Side-chain replacements in a minibinder against YhfK

The target, the putative sugar epimerase YhfK from Streptomycetaceae: MYITVLGATGRTGRIVVERLLAQGHSVRAAVRKSKNAAGLNADLVTFDLTSSDPDRFAAVFAGTDAVINAAATSSMMKKQADLVDRAGVIAAIDAAAALGVKRWIQVSMMGSGESGRVPVYLRAIGQAKHAADTHLAASGMAWTVVRPPWLTDGPAAGLVTVGERVPEGSLTRADLAAVAVECLDATTTHDRMLEVTSGDLPIREALRSLI

The starting binder, 94 residues long: MSEEEFLKEFKEIVASLKKFAEKFDPKGREELLKALEELEEAAEEGKYSVRMRSGGVLLLSRGKEEGDFDDEPPFKPKKDTIGTFDLNNPPKKR

Predicted structure:
């Protein structure tokens, strides 16, 4: 498949790119600054989620079979979170759908849209991600929202718990990337908002047992 | 969003981070609280940034940062960085 990865230079996004290439996919890495793309063996496109240029999306999604979005704002303030994680992602979803993209996998956030589950200092980011997730669900694409807890670094354990709601815990970025990539081949994950945390089931089994 | 609503949001974020600082050891708590005080001073001048990079790394800086995202590889602090703090693994008392 030809996969566009948003946020490809981030710690999760780089692992997603690496896993897709190792599985024999072709990858377009969407990056804001090409100088930060060192070590990515993917096709590069410069892309900024805050761009107002509608033609920017054509190069990002041209010939793309599926999108994995691992992009996120780092700002904790509502204005910037809305600009990047809400408005920018919504515009990208609309452009991808209009350009014939069939599959979108969204890395979101556990507890988004639920008062009291998200710390106050992350509220703006959580609300922005919830709004984008809701928009994706109405896009007409085969979508999956993956909602991790706090992410850690470390090797993939390959063992998760997946469901509409799971106990909070932690998840390595390697396991999150593995879940996101496995969703490409797991039709059981289509049109689902899934919380994912470290657990006891092999990733493939956990995703394929959802019904 | 009115300026009043924006200032309320900023104060709520800072208050929440001050509460989170209780999870740090005394030295780390002092460093975070001092950085938050500096951030509040910078905010009075309209020159601040409060950011969470992926993995729970808090970045506080004086400069206004537009368009900066969490898709960059290893953190490289800018000249105007007030401090960085790992909220995912806060230091604990020894």
């Amino acid at each position: 498949m030809y996969i566009t990865v948003l946020g490809a230079t981030g710690r999760t996004g780089r692992i997603v790119v690496e896993r897709l290439l190792a599985q024999g996919h072709s990858v377009r890495a969407a990056v804001r600054k090409s100088k930060n793309a060192a070590g990515l063996n993917a096709d590069l496109v410069t892309f900024d989620l805050t761009s107002s240029d509608p033609d920017r999306f054509a190069a990002v999604f041209a010939g793309t079979d599926a999108v994995i979005n691992a992009a996120a704002t780092s700002s904790m303030m509502k204005k910037q979170a809305d600009l990047v994680d809400r408005a920018g992602v919504i515009a990208a979803i609309d452009a991808a759908a209009a350009l014939g993209v069939k599959r979108w996998i969204q890395v979101s956030m556990m507890g988004s849209g639920e008062s009291g589950r998200v710390p106050v200092y992350l509220r703006a980011i959580g609300q922005a991600k919830h709004a984008a997730d809701t928009h994706l669900a109405a896009s007409g694409m085969a979508w999956t929202v993956v909602r991790p807890p706090w992410l850690t670094d470390g090797p993939a354990a390959g063992l998760v718990t997946v469901g509409e709601r799971v106990p909070e815990g932690s998840l390595t970025r390697a396991d999150l990337a593995a879940v996101a990539v496995e969703c490409l081949d797991a039709t059981t994950t289509h049109d689902r908002m899934l919380e994912v945390t470290s657990g006891d089931l092999p990733i493939r089994e956990a995703l394929r047992s959802l019904i | 969003m009115s300026e009043e609503e924006f200032l309320k949001e900023f104060k709520e974020i800072v208050a929440s981070l001050k509460k989170f600082a209780e999870k740090f050891d005394p030295k780390g708590r002092e460093e975070l609280l001092k950085a938050l005080e500096e951030l509040e001073e910078a905010a009075e001048e309209g020159k601040y940034s409060v950011r969470m990079r992926s993995g729970g790394v808090l970045l506080l800086s004086r400069g206004k940062e537009e368009g900066d995202f969490d898709d960059e590889p290893p953190f490289k602090p800018k000249k105007d960085t007030i401090g960085t703090f790992d909220l995912n693994n806060p230091p604990k008392k020894r």

The site has a largely nonpolar patch, formed by target Met76, Met77, Tyr121, Leu122 and Trp150, which meets the binder's first helix and first strand. A long binder loop lies along a more polar region around target Thr9, Gly10 and Arg32. All structures and binding effects here are computed, and however believable, none has been measured. Each design is made from the best one so far, called the parent, and compared with it.

1. What does Phe20→Glu do in the binder's first helix, where the phenylalanine rests against target Tyr121? It brings a large predicted gain, and this design becomes the parent. Glu20 still lies against the tyrosine, while binder Tyr48 loses contact with target Met77. Glutamate may suit a partly exposed position better, though the contacts do not explain so large an effect.

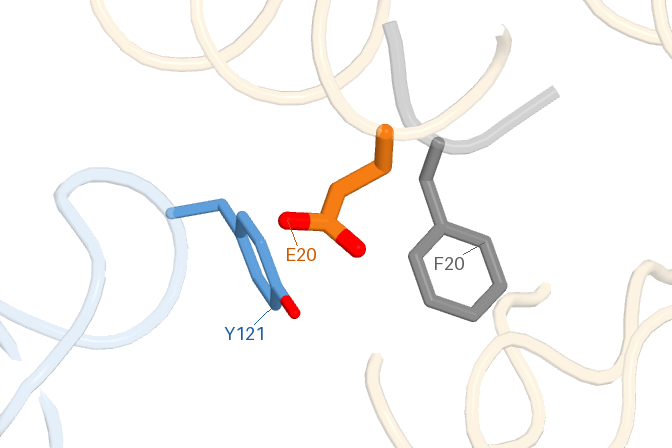
Phe20→Glu beside target Tyr121, with the old side chain in gray, the new one in orange and target residues in blue. Throughout, dashed lines are the polar contacts of just the one model drawn; the text goes by what most predictions agree on, which may be fewer bonds.

2. Binder Ser16, a helical turn away, sits against target Val120 and Tyr121, so how does Ser16→Thr fare? The calculation strongly disfavors it. No reliable bound arrangement emerges, which suggests there is little room for the added methyl group.

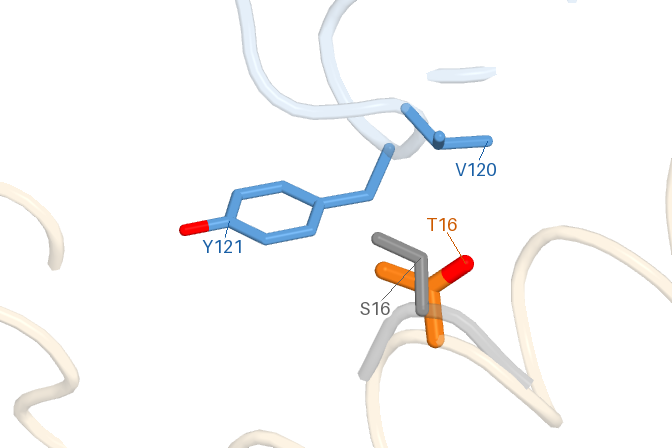
Ser16→Thr with target Val120 and Tyr121.

3. What follows from Ile13→Met, at a helix position touching target Met76 and Tyr121? The result is a predicted loss. Methionine keeps both partners, but binder Glu9 trades its contact with target Met77 and its hydrogen bond to the target Lys78 backbone for a salt bridge with target Arg123. Branched isoleucine may seat the helix better than flexible methionine does.

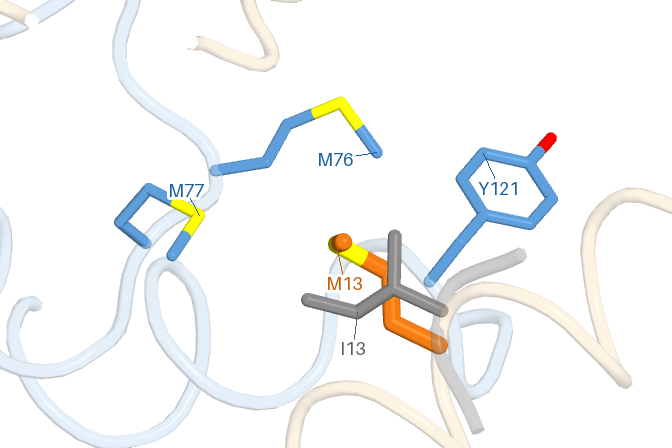
Ile13→Met with target Met76, Met77 and Tyr121.

4. How does Gly67→Leu affect the long loop, where the glycine backbone hydrogen-bonds to target Arg32? Predicted binding is about the same, and the parent stays. Leucine keeps that bond and reaches target Thr50 and Gln80, while binder Glu65 and Glu66 add hydrogen bonds to the target. The cost of ordering a flexible loop may offset these additions.

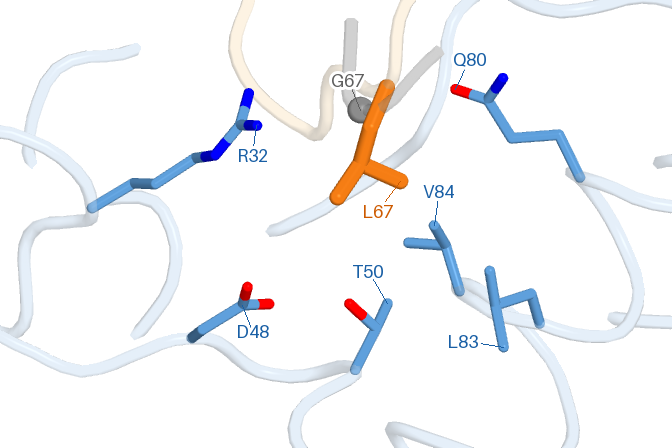
Gly67→Leu with target Arg32, Thr50 and Gln80.

5. Binder Gly56, in the second strand, only grazes target Trp150; what happens with Gly56→Trp? This replacement is disfavored by the calculation. The new ring lies against target Leu122 and Trp150, but binder Ser54 loses its backbone pairing with target Leu151 and its side-chain hydrogen bond to target Arg173, bonding to that arginine through its backbone instead. The bulk probably displaces the neighboring turn.

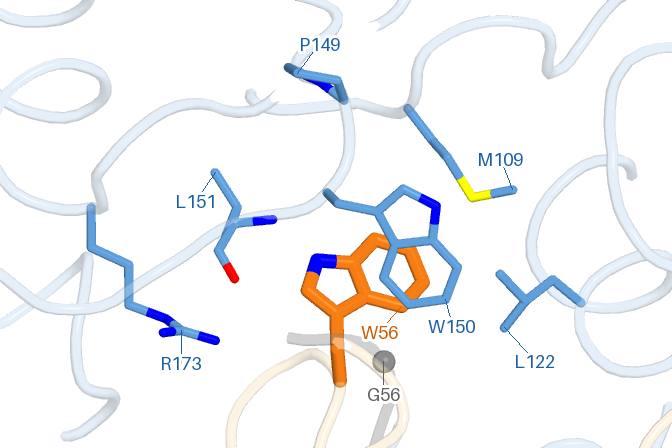
Gly56→Trp with target Leu122, Trp150, Leu151 and Arg173.

6. What about Ser54→Leu, which replaces the loop serine bonded to target Leu151 and Arg173? A predicted loss follows. Both bonds disappear, and leucine instead touches target Trp150 and pairs its backbone with target Ser74. A small polar side chain seems to help hold this turn in place.

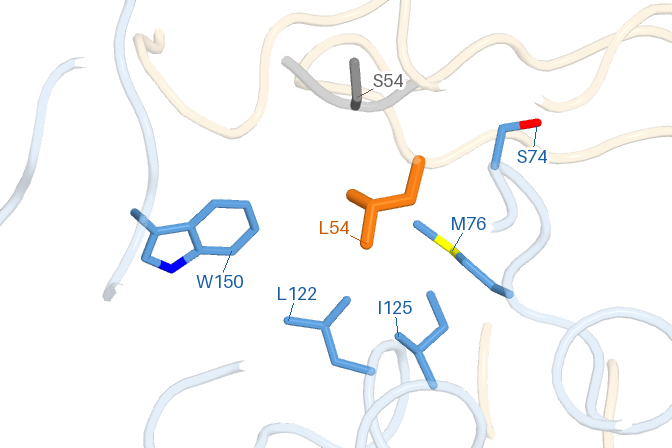
Ser54→Leu with target Ser74 and Trp150, the parent overlaid on the new pose.

7. Binder Leu17 contacts target Met76 and Tyr121 from the first helix, so what comes of Leu17→Val? The predicted loss is large. Valine still meets the tyrosine but no longer reaches the methionine, probably leaving a gap in the nonpolar core of the interface.

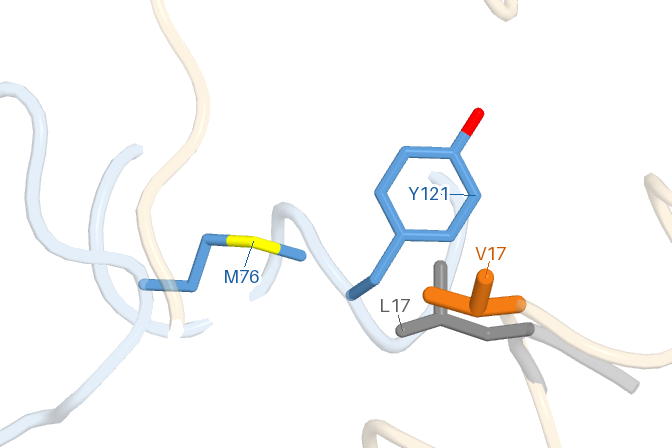
Leu17→Val with target Met76 and Tyr121.

8. How does Met52→Ile fare in the first strand, where methionine pairs its backbone with target Ser74 and nestles among target Met76, Tyr121, Leu122 and Trp150? It is favored by the calculation and carried forward in a new parent. The contacts are unchanged, so they offer no explanation. Plausibly, isoleucine's branching near the backbone steadies the strand, and its side chain has less freedom to lose on binding.

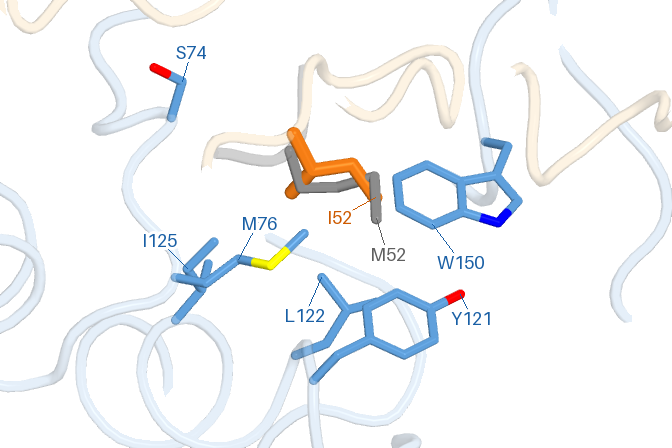
Met52→Ile with target Ser74, Met76, Tyr121, Leu122 and Trp150.

9. What do Asp68→Leu and Asp71→His do together, when the first loop aspartate only brushes target Arg32 and the second target Ala70 and Ala72? The prediction hardly moves, and neither is kept. Leu68 meets target Gln80 and Val84 and bonds through its backbone to target Thr73 and Ser74, while His71 touches target Gly10. The loop may simply find an equally good arrangement, although opposing effects could also cancel.

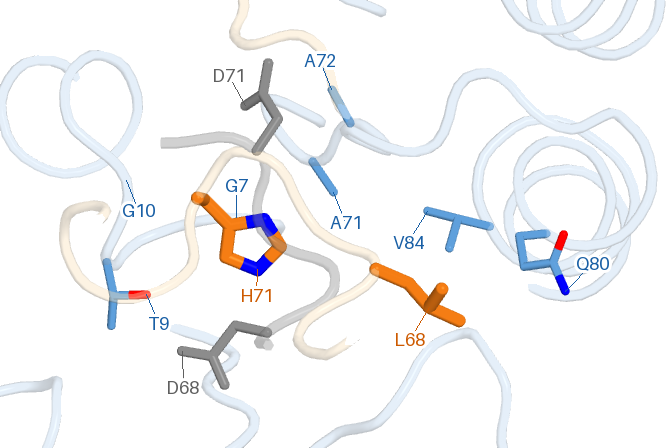
Asp68→Leu and Asp71→His with target Gly10, Gln80 and Val84, the parent overlaid on the new pose.

10. In the parent, loop residue Glu72 has no lasting contact with the target; what does Glu72→Asp do? The calculation rates the two designs about equally, so glutamate stays. Aspartate only skims target Arg11, and keeping the same charge at a loosely engaged position probably changes little.

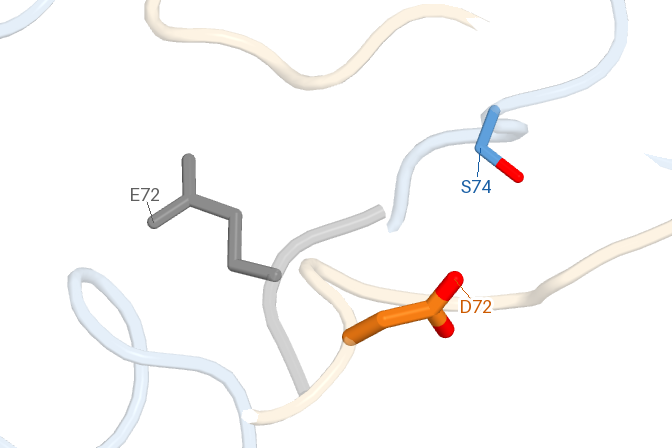
Glu72→Asp with target Ser74, the parent overlaid on the new pose.

11. What is the effect of Phe10→Ile, where the helix phenylalanine makes marginal contact with target Met77? There is no clear predicted gain or loss, and the parent stands. Isoleucine and binder Tyr48 both settle against that methionine, and binder Ser16 bonds to the target Val120 backbone. Why these contacts bring no benefit is unclear.

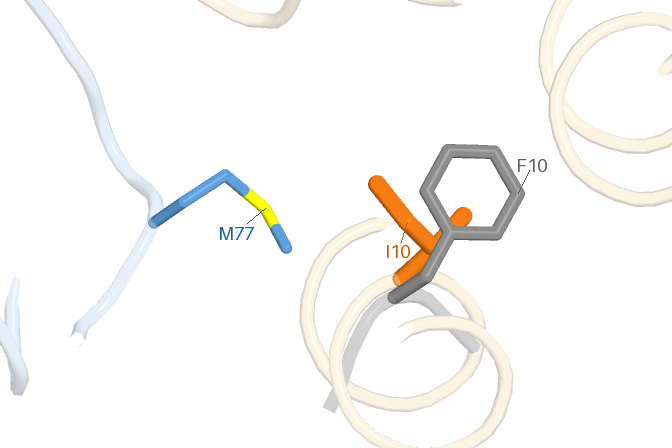
Phe10→Ile with target Met77.

12. How do Glu20→Ile and Ile52→Gln fare together, when the glutamate touches target Tyr121 and the isoleucine sits among target Met76, Tyr121, Leu122 and Trp150? The pair is heavily disfavored by the calculation. The binder cannot be placed with confidence. Burying a polar amide at position 52 is a likely cause, but a return to a nonpolar residue at position 20 may contribute, and neither replacement is tested alone.

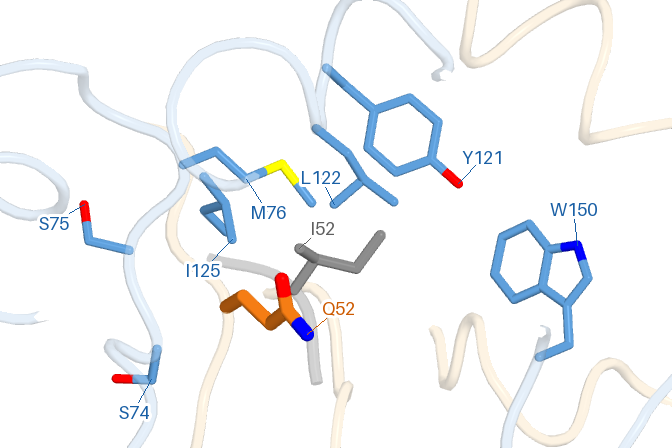
Ile52→Gln with target Met76, Tyr121, Leu122 and Trp150.

13. Binder Ser16 now hydrogen-bonds to the target Tyr121 backbone as well as touching that residue and target Val120, so what does Ser16→Phe bring? It brings a large predicted loss. The model yields no dependable complex. Since threonine also fares badly despite keeping a hydroxyl, limited space is the simplest reading of both results.

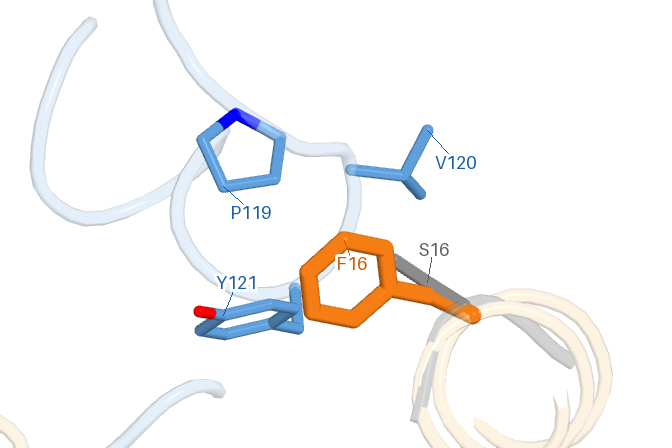
Ser16→Phe with target Pro119, Val120 and Tyr121, the variant overlaid on the parent's pose.

14. What happens with Phe69→Tyr, where the loop phenylalanine lies against target Arg32, Leu49 and Val84? Predicted binding stays about level, and phenylalanine is retained. Tyrosine keeps those partners, adds target Ala71 and hydrogen-bonds to the target Leu49 backbone. That bond may only repay the cost of stripping water from the hydroxyl.

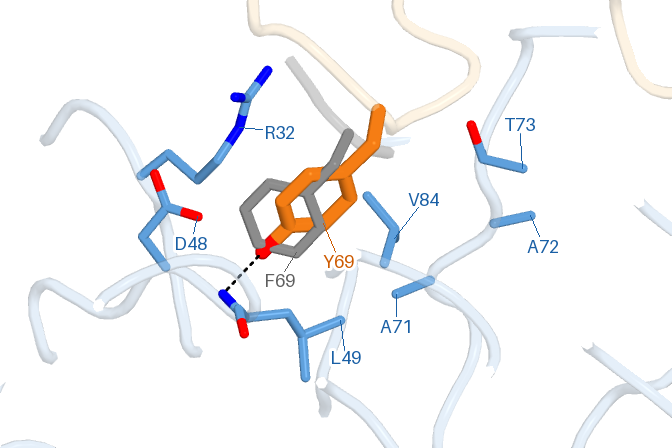
Phe69→Tyr with target Arg32, Leu49, Ala71 and Val84.

15. What comes of pairing Arg53→Asp with Gly67→Asp, when the parent's strand arginine scarcely meets target Trp150 and its loop glycine now only grazes target Arg32? The outcome is a predicted gain, and both replacements are kept. Asp53 forms a salt bridge with target Arg11. Asp67 hydrogen-bonds to target Thr73, Ser74 and Gln80, and through its backbone to target Arg32. Further along the loop, binder Asp70 switches its backbone pairing from target Ala72 to Gly10, and binder Glu72 and Pro74 engage target Arg11. Carboxylates plausibly suit this region of arginines and hydrogen-bond donors, but the credit cannot be assigned to either replacement alone.

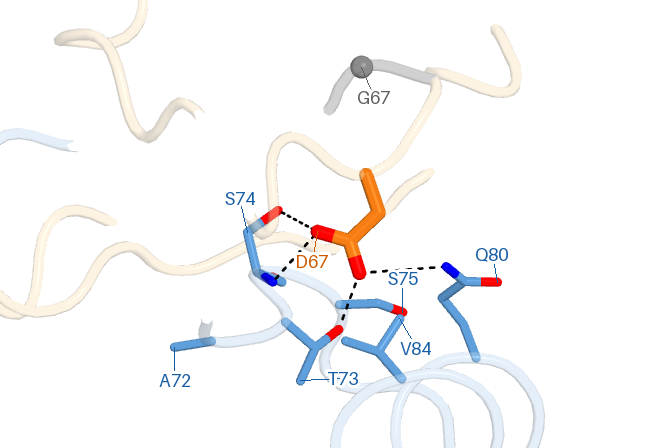
Gly67→Asp with target Thr73, Ser74 and Gln80, the parent overlaid on the new pose.

The best design overall carries Phe20→Glu, Met52→Ile, Arg53→Asp and Gly67→Asp. The calculation strongly favors it over the start and models its interface with confidence.

Its sequence: MSEEEFLKEFKEIVASLKKEAEKFDPKGREELLKALEELEEAAEEGKYSVRIDSGGVLLLSRGKEEDDFDDEPPFKPKKDTIGTFDLNNPPKKR

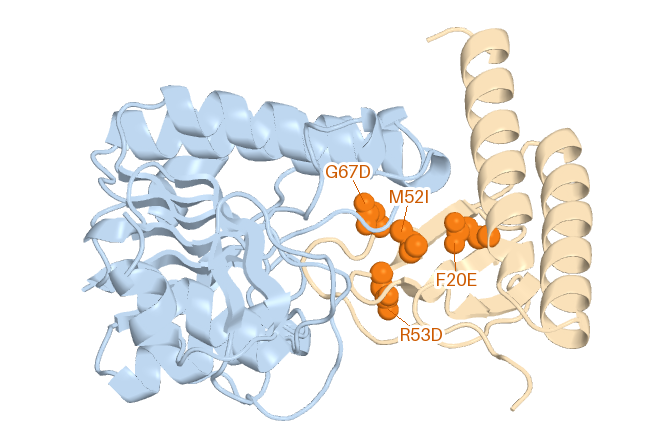
The whole final complex, with the target in pale blue, the binder in pale orange and the side chains that differ from the start as orange spheres.

Against this target, the predictions favor a close nonpolar fit around target Met76 and Tyr121, supplied by binder Ile13, Leu17 and Ile52, with the binder's first strand paired to the backbone of target Ser74 and Met76. Beside that core, they favor a small serine at binder position 16 and glutamate over phenylalanine at 20. On the polar side, they favor binder Ser54 bonded to target Leu151 and Arg173, along with aspartates at binder positions 53 and 67, tested only as a pair, facing target Arg11 and the donors around target Thr73.

The calculation argues against bulk at binder positions 16 and 56, leucine at 54, a shorter side chain at 17, methionine at 13 and, less certainly, a polar residue at 52. Extra contacts alone, such as those made by binder Ile10, Leu67 or Tyr69, bring no clear predicted gain.